Reading a nanobody interface on a Campylobacter lactoferrin binding protein

The binder, a nanobody, covers a mostly helical surface of a Campylobacter lactoferrin binding protein, where aromatic and aliphatic side chains lie beside acidic ones. The target sequence may represent a single domain.

Target: MKKSLLFVALCAFAGQLAAAEMPAACEEYKKVSYDFIDSMAKQAQAQGKKDFDVAATKKEFEADYASIKKMSKEEQESTCNQGIAEVKELENMLKMMGSIK

Starting binder: QVQLQESGGGLEQAGDSLRLSCAASGLTKVGSFIGWFRQAPGKEREFVAYISWLSGTTYYTNSVKGRFTISRDNAKNTVYLQMNSLKPEDTAVYYCARGFYFFNLRTPEGYVYWGQGTQVTVSS

Here is the predicted structure of the unmutated complex.
């Protein structure tokens, strides 16, 4: 009884003040971005190219992602949906040209 | 779509300062980098600096480090290149470009959209 009230109060307080949880669109944006980076790295390695730095590329993604975390929930969702669309469009373009699989 | 327009080029004396502007329209902010490149007569386009649109992280080629500063004004959708202590070797057409973190941002191949360029001439 009292544990439930305390838990509810803490969740309500955290929910009123927190903007920490990212929308589902942003979790997908991170996933598709990492998958695309890994696909590009795999193709570069298969082609004998050594100038694609996976760690540096993911680090730049994380810096931008941290900036998205500072936006309102509405802006986060809109920005992440735009990011998903851009990654998929670029991925499709490179696949059609045979640059990645 | 993304459009980039450089301005602020001109004729300067060695030791002077000049600020270039890159007005961007149609730019989505996520994953975007704005880079400055320059091309001297008879040479290949070379990297100068880039800035991340969202995070503001920067990187400079060694020959301009400490003399040039790249910055952005997100409200005006504009990126600036402040060029101090100009040298005759800085004479070139300066281009701004939009790239993505998926690519090598220190080469022209990392950039998809390009401006038309602005001439900077530095005399002795």

Every structure here, and every verdict on whether binding rises, falls or holds, is computed rather than measured. Residues are numbered sequentially along each chain, without an antibody numbering scheme. Each candidate makes one or more replacements in the reference, meaning the best binder so far, which is initially the starting sequence.

1. Imagine a candidate that differs from the reference only by F33W/Y50W/L54S/T57V. How would its predicted affinity compare? At target E60, binder F33 (CDR1) makes contact, Y50 (CDR2) grazes and T57 (CDR2) forms a hydrogen bond. Binder L54 (CDR2) rests against target D64 and I68, its backbone bonding to S67. Prediction: lower affinity than the reference. The candidate cannot be placed reliably on the target. Losing both the leucine's bulk and the threonine's hydroxyl may matter, but no single replacement can be blamed.

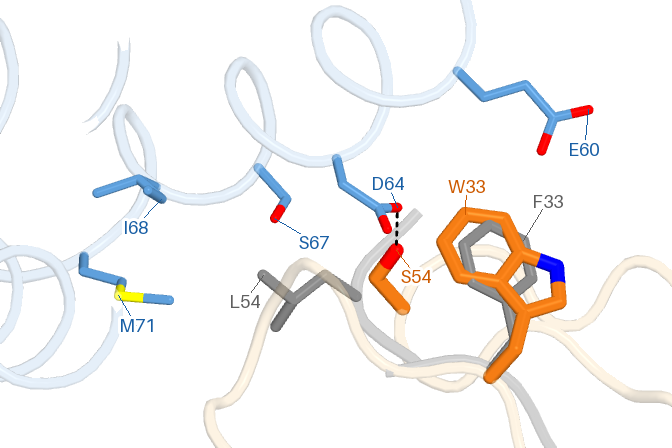
Binder L54S and F33W near target E60, D64, S67 and I68, with old side chains gray, new ones orange and target residues blue. The close-ups each come from a single predicted structure, whose polar contacts are dashed; a bond that most other predictions lack is treated as absent in the text.

2. Is T28I/L54P/F100L/Y101D predicted to make the binder bind better? Binder T28 (CDR1) hydrogen-bonds to target E86, which F100 (CDR3) brushes, and L54 meets target D64, S67 and I68. Binder Y101 (CDR3) bonds to target Y29 and S33 while lying against I37 and F61. Prediction: no, it binds worse. No dependable pose emerges. An aspartate among hydrophobic neighbours is a plausible cost, though it is not tested alone.

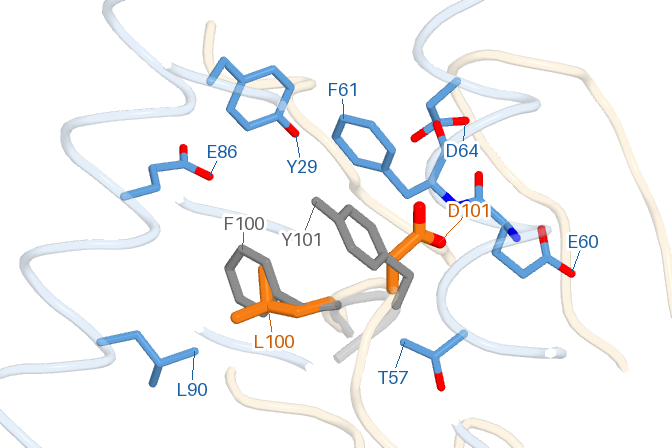
Y101D and F100L, laid onto the reference pose, near target Y29, F61, E86 and L90.

3. True or false: F33N/L54Y/F100H/F102Q would cost the binder some of its predicted binding. Binder F33 touches target E60, L54 touches D64 and I68, and F100 skims E86. Binder F102 (CDR3) nestles among target F36, I37, V87 and L90. Prediction: true, binding is lost. The binding mode becomes uncertain. Glutamine probably suits that oily patch poorly, but any of the replacements could contribute.

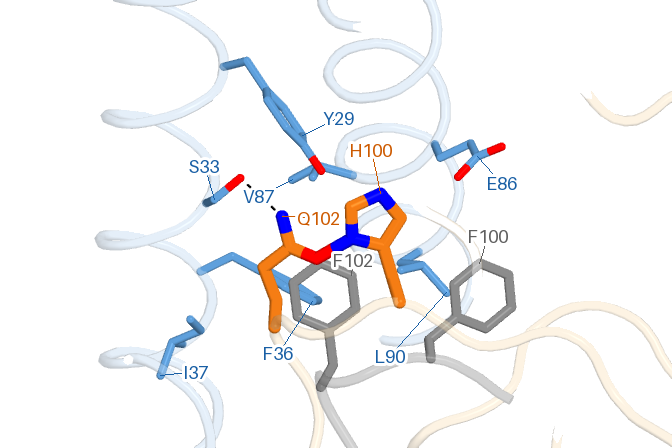
F102Q and F100H near target F36, I37, E86, V87 and L90.

4. Is L54I expected to be harmful to binding? Binder L54 leans on target D64 and I68, with a backbone bond to S67. Prediction: no, likely neutral. Isoleucine keeps only the D64 contact, and binder T57 loses its bond to target E60. A similarly sized hydrophobic side chain seems adequate even so. The reference keeps its leucine.

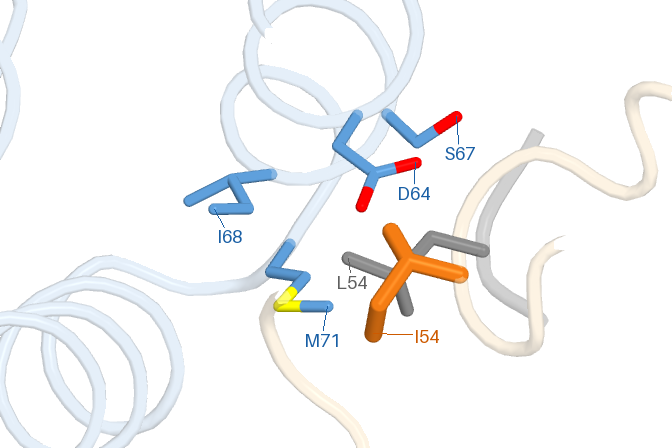
L54I near target D64, S67, I68 and M71.

5. Suppose the only difference from the reference is S55Y. How would the modelled affinity compare? Binder S55, in CDR2, sits against target A63. Prediction: lower affinity. The model finds no convincing placement, so the new contacts are unknown. A tyrosine ring may be too large for a position so close to the target helix.

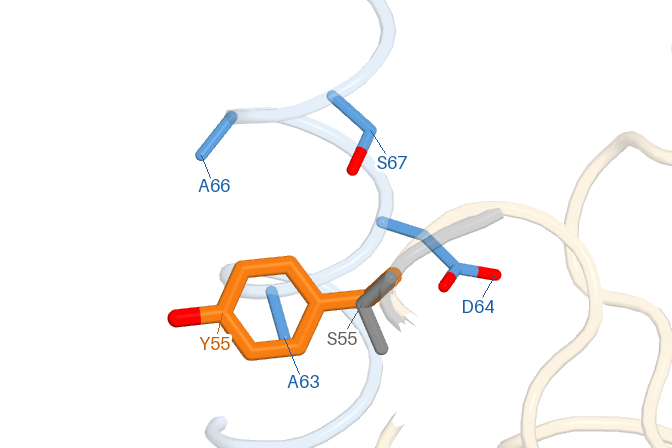
S55Y, laid onto the reference pose, near target A63, D64 and S67.

6. Does Y101F improve predicted binding? Binder Y101 hydrogen-bonds to target Y29 and S33, and its ring meets I37 and F61. Prediction: yes, binding goes up. Phenylalanine gives up the hydrogen bonds but lies against S33, I37 and F61. Burying a hydroxyl means stripping water from it, and those bonds may not repay the cost in such nonpolar surroundings. This candidate becomes the reference.

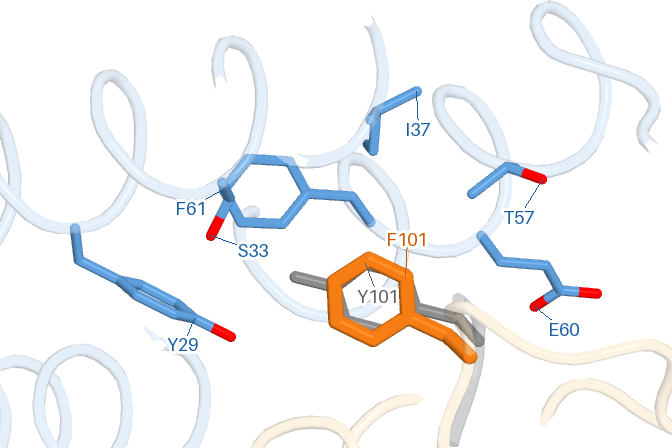
Y101F near target Y29, S33, I37 and F61.

7. True or false: L54N is expected to weaken binding. In the current reference, binder L54 contacts target D64 and I68. Prediction: true, binding weakens. Asparagine trades these contacts for a hydrogen bond to target S67. Other contacts shuffle, with binder V30 reaching target I68 and binder Y50 losing a bond to E60. Since isoleucine is tolerated, hydrophobic character seems more useful here than a polar bond.

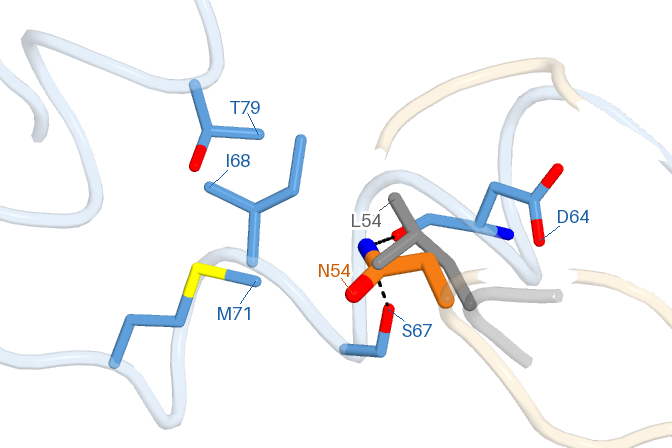
L54N near target D64, S67, I68 and T79.

8. Is S52N likely to harm predicted binding? Binder S52, in CDR2, hydrogen-bonds to target D64. Prediction: no, likely neutral. Asparagine makes the same connection, although binder F33 and Y50 lose hold of target E60 and binder V112 reaches M93. Either small hydrogen-bond donor appears to satisfy the aspartate. The reference retains serine.

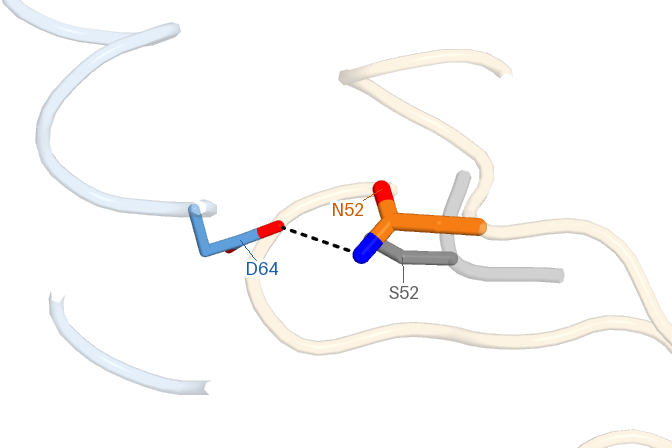
S52N beside target D64.

9. Picture the reference with T57Q alone. How would its computed affinity compare? Binder T57 now has only glancing contact with target E60 and A63. Prediction: comparable affinity, roughly unchanged. The longer glutamine hydrogen-bonds to E60, but a bond at the rim probably gains little over one made with water. The replacement is not kept.

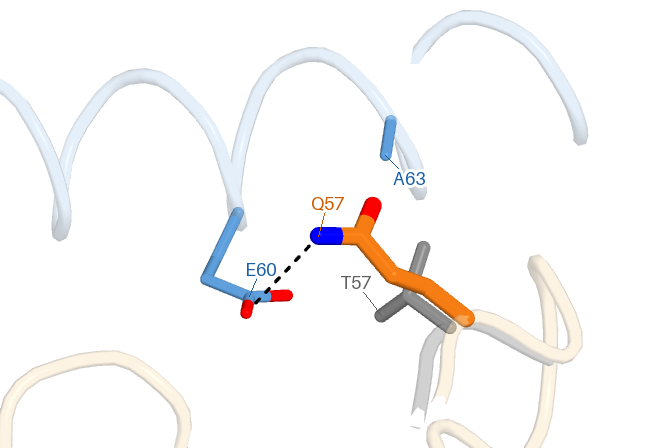
T57Q near target E60 and A63.

10. Is F33D predicted to make the binder bind better? The ring of binder F33 lies against target E60. Prediction: no, it binds worse. Aspartate finds no lasting partner, and the hydrogen bonds from binder Y50 to target E60 and from binder S55 to target D64 disappear. Binder F101 also exchanges target I37 for E60. A negative charge facing these acidic residues is a likely cause.

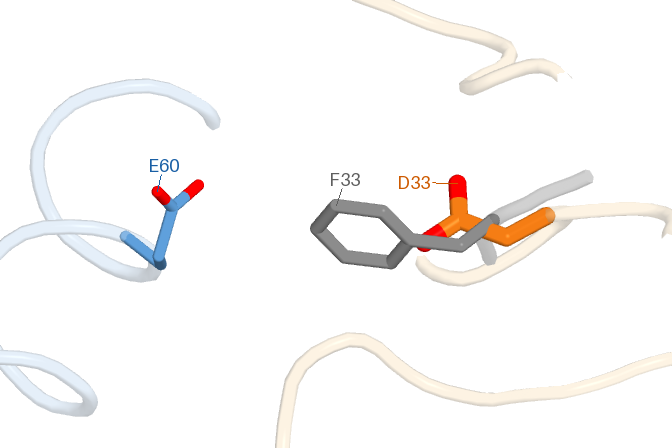
F33D near target E60.

11. True or false: V112A would cost some predicted binding. Binder V112, in CDR3, has no persistent contact with the target. Prediction: false; binding is retained. Alanine makes none either, so in this reference the smaller side chain appears to give up little. Valine stays.

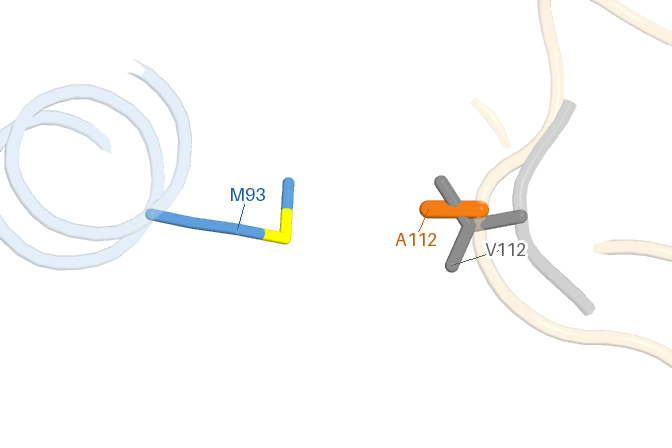
V112A near target M93.

12. Is G31F likely to be harmful? Binder G31, in CDR1, lightly brushes target Y29 and D64. Prediction: yes, likely harmful. No trustworthy pose is found. There may be no room for a ring, or the loop may need a backbone shape that glycine adopts more easily.

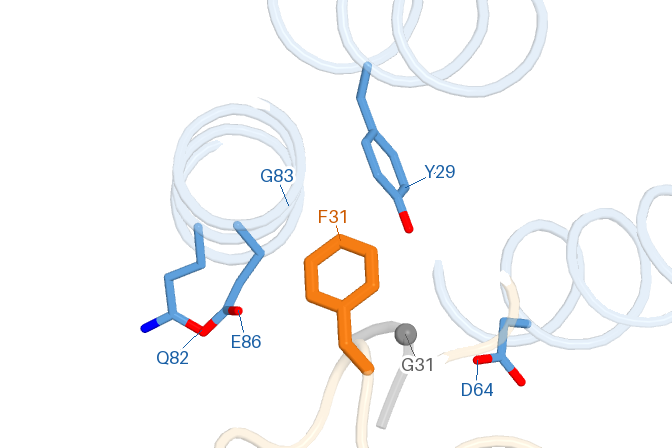
G31F near target Y29, D64, Q82 and E86.

13. Imagine a candidate carrying T28P/F100L/F102Y/F103G. How would its predicted affinity compare? Binder T28 hydrogen-bonds to target E86, F100 touches E86 and L90, and F102 occupies the patch of F36, I37, V87 and L90. Binder F103 (CDR3) has no stable contact in this reference. Prediction: higher affinity than the reference. The pose shifts, with binder P28 resting on target E86 and L100 on L90. Binder Y102 moves against target E60, F61 and D64, hydrogen-bonding to D64, and the backbone of G103 bonds to E60. Binder F101 gains target F36, M40 and L90, while binder F33 and Y50 leave E60 and S55 leaves A63. The new arrangement plausibly gives the hydrophobic patch to one ring and the acidic edge to the other, but the credit belongs to the whole set. This candidate becomes the reference.

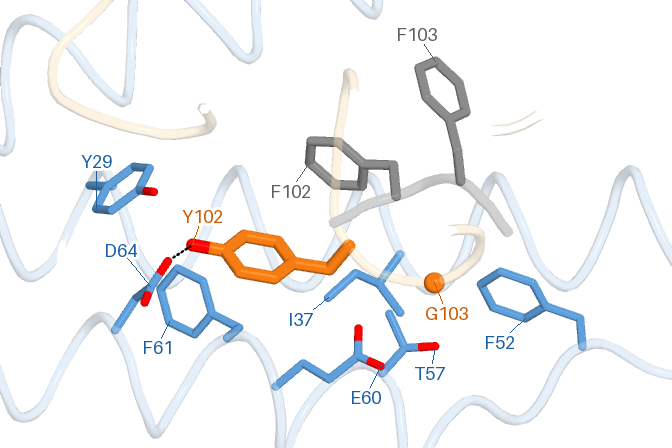
F102Y and F103G near target I37, E60, F61 and D64.

14. Does V112A improve modelled binding in this new reference? Binder V112 again holds no regular contact with the target. Prediction: no, it binds worse. Alanine also stays clear, while binder F101 swaps target I37 for V87 and binder Y50 gains a bond to E60. These contacts do not readily explain the loss. The same replacement is neutral in candidate 11, so its effect may depend on the rest of the loop.

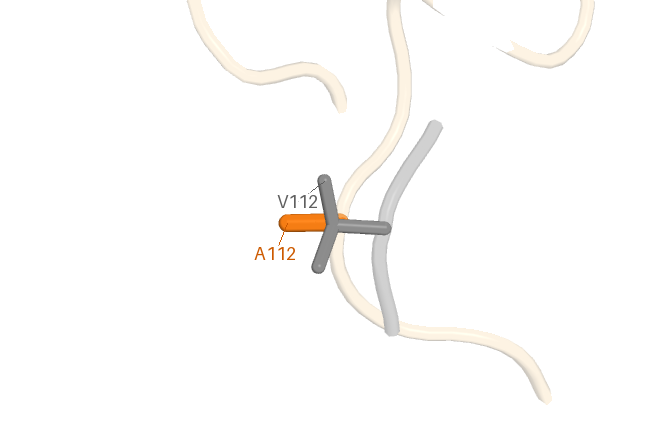
V112A, with no target residue close enough to be drawn.

15. True or false: R106T is expected to reduce binding. Binder R106, in CDR3, does not engage the target consistently. Prediction: true, and the loss is large. Threonine does not engage it either. Binder V30 loses target G83, yet binder R98 gains a salt bridge to E86, Y50 a bond to E60 and L54 a contact with S67. The contacts leave the drop unexplained; arginine might support the loop or offset the site's negative charge.

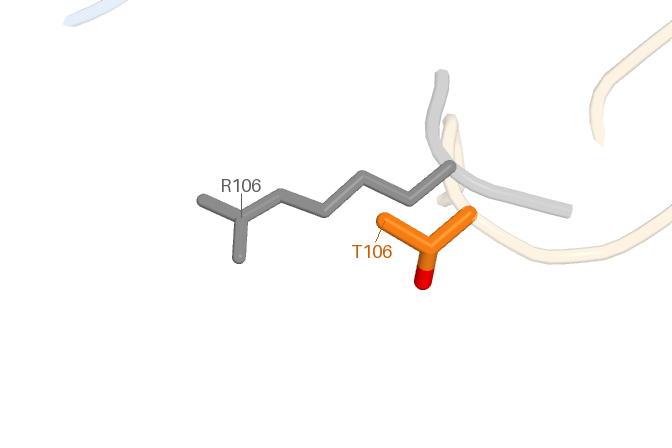
R106T, with no target residue near enough to be drawn.

16. Is V30M/L54T/S55V/Y102K likely to harm predicted binding? Binder V30 (CDR1) fits against target Y29, T79 and G83, and L54 against D64 and I68. Binder S55 and Y102 both hydrogen-bond to target D64, and Y102 also meets E60 and F61. Prediction: yes, likely very harmful. The candidate has no reliable pose. Removing both hydroxyls and a ring near D64 could be costly, but the individual effects cannot be separated.

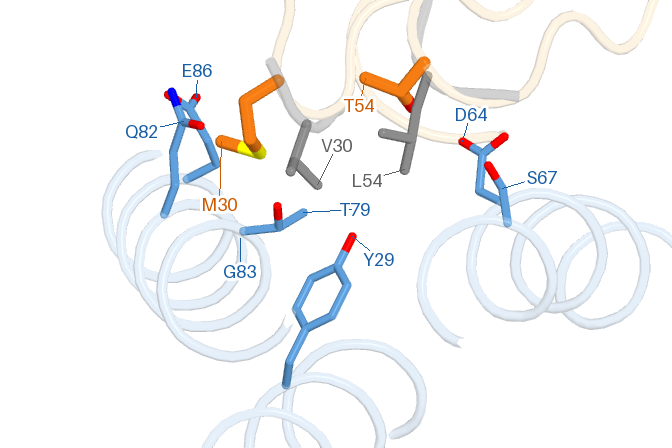
V30M and L54T, laid onto the reference pose, near target Y29, D64, T79 and G83.

17. Consider the reference with only G99A. How would the computed affinity compare? Binder G99, in CDR3, makes no sustained target contact. Prediction: higher affinity. Alanine makes none either, but binder L105 now reaches target E60. Alanine restricts the backbone more than glycine and may steady the loop in its bound shape, though the contacts do not establish this. The candidate becomes the reference.

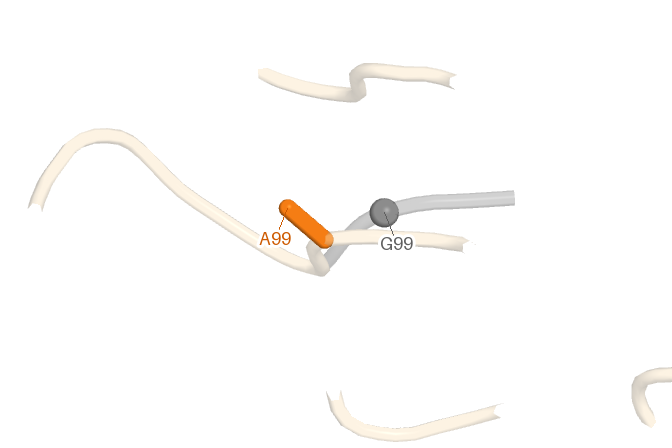
G99A, with no target residue within drawing range.

18. Is P28K/V30Y/L54M/S55D predicted to make the binder bind better? Binder P28 rests on target E86, while V30 touches Y29, Q82 and G83 and bonds to E86 through its backbone. Binder L54 meets target D64, I68 and T79, and S55 hydrogen-bonds to D64. Prediction: no, it binds far worse. Its position on the target is unresolved. Crowding by tyrosine and repulsion between aspartate and target D64 are both plausible, but neither is isolated.

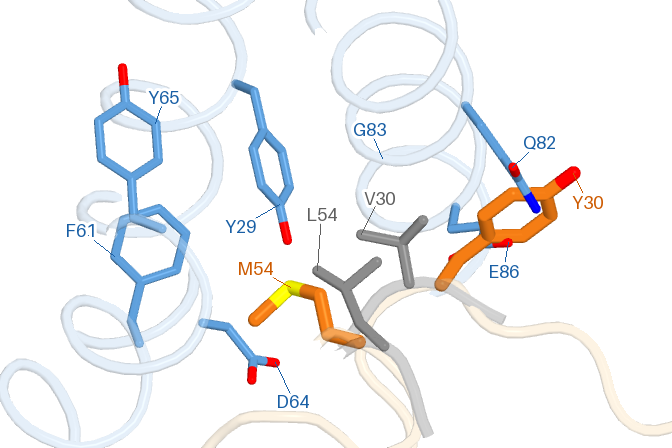
V30Y and L54M, laid onto the reference pose, near target Y29, D64, Q82 and E86.

19. True or false: F33V would cost some predicted binding. Binder F33 now only skims target D64. Prediction: false; binding is retained. Valine has no regular target contact, and a salt bridge appears between binder E109 and target K49. The ring seems dispensable in this pose, which fits the idea that charge lies behind the earlier F33D loss. The reference is unchanged.

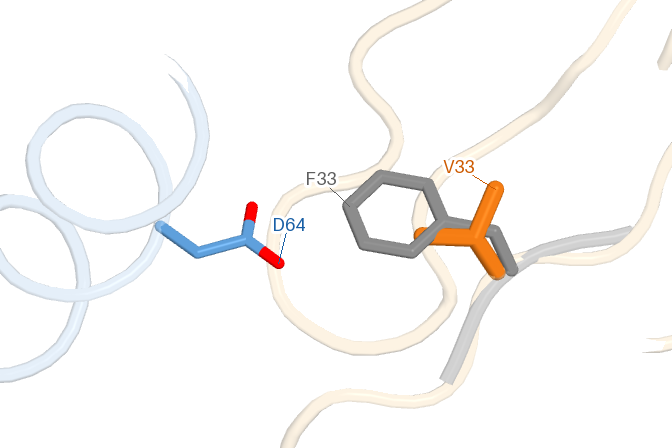
F33V near target D64.

The best design overall is candidate 17, which carries T28P/G99A/F100L/Y101F/F102Y/F103G relative to the start. It is predicted to bind far better than the starting binder, with a confidently modelled interface.

Final binder: QVQLQESGGGLEQAGDSLRLSCAASGLPKVGSFIGWFRQAPGKEREFVAYISWLSGTTYYTNSVKGRFTISRDNAKNTVYLQMNSLKPEDTAVYYCARALFYGNLRTPEGYVYWGQGTQVTVSS

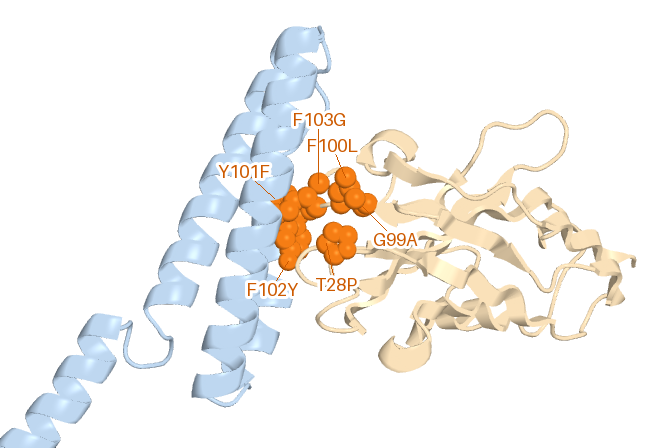
The whole final complex, with the target pale blue, the binder pale orange and side chains that differ from the start shown as orange spheres.

For this target, the predictions favor a hydrophobic centre bordered by hydrogen-bond donors. Binder position 101 suits phenylalanine, which lies against target S33, F36, I37, M40, V87 and L90, with binder L100 also covering L90. The acidic edge takes uncharged donors: binder S52, S55 and Y102 bond to target D64, and the backbone of G103 bonds to E60. Asparagine also serves at 52. Binder position 54 favors an aliphatic side chain near target I68 and T79. Binder P28 and V30 cover target E86 and its neighbours, while N104 and L105 reach target F52 and E60, respectively.

The predictions also favor alanine at binder position 99 and keeping R106 and V112, although none of these touches the target steadily. They argue against large rings at binder positions 31 and 55, a negative charge at 33 and asparagine at 54, and they show no reward for an extra rim hydrogen bond at 57.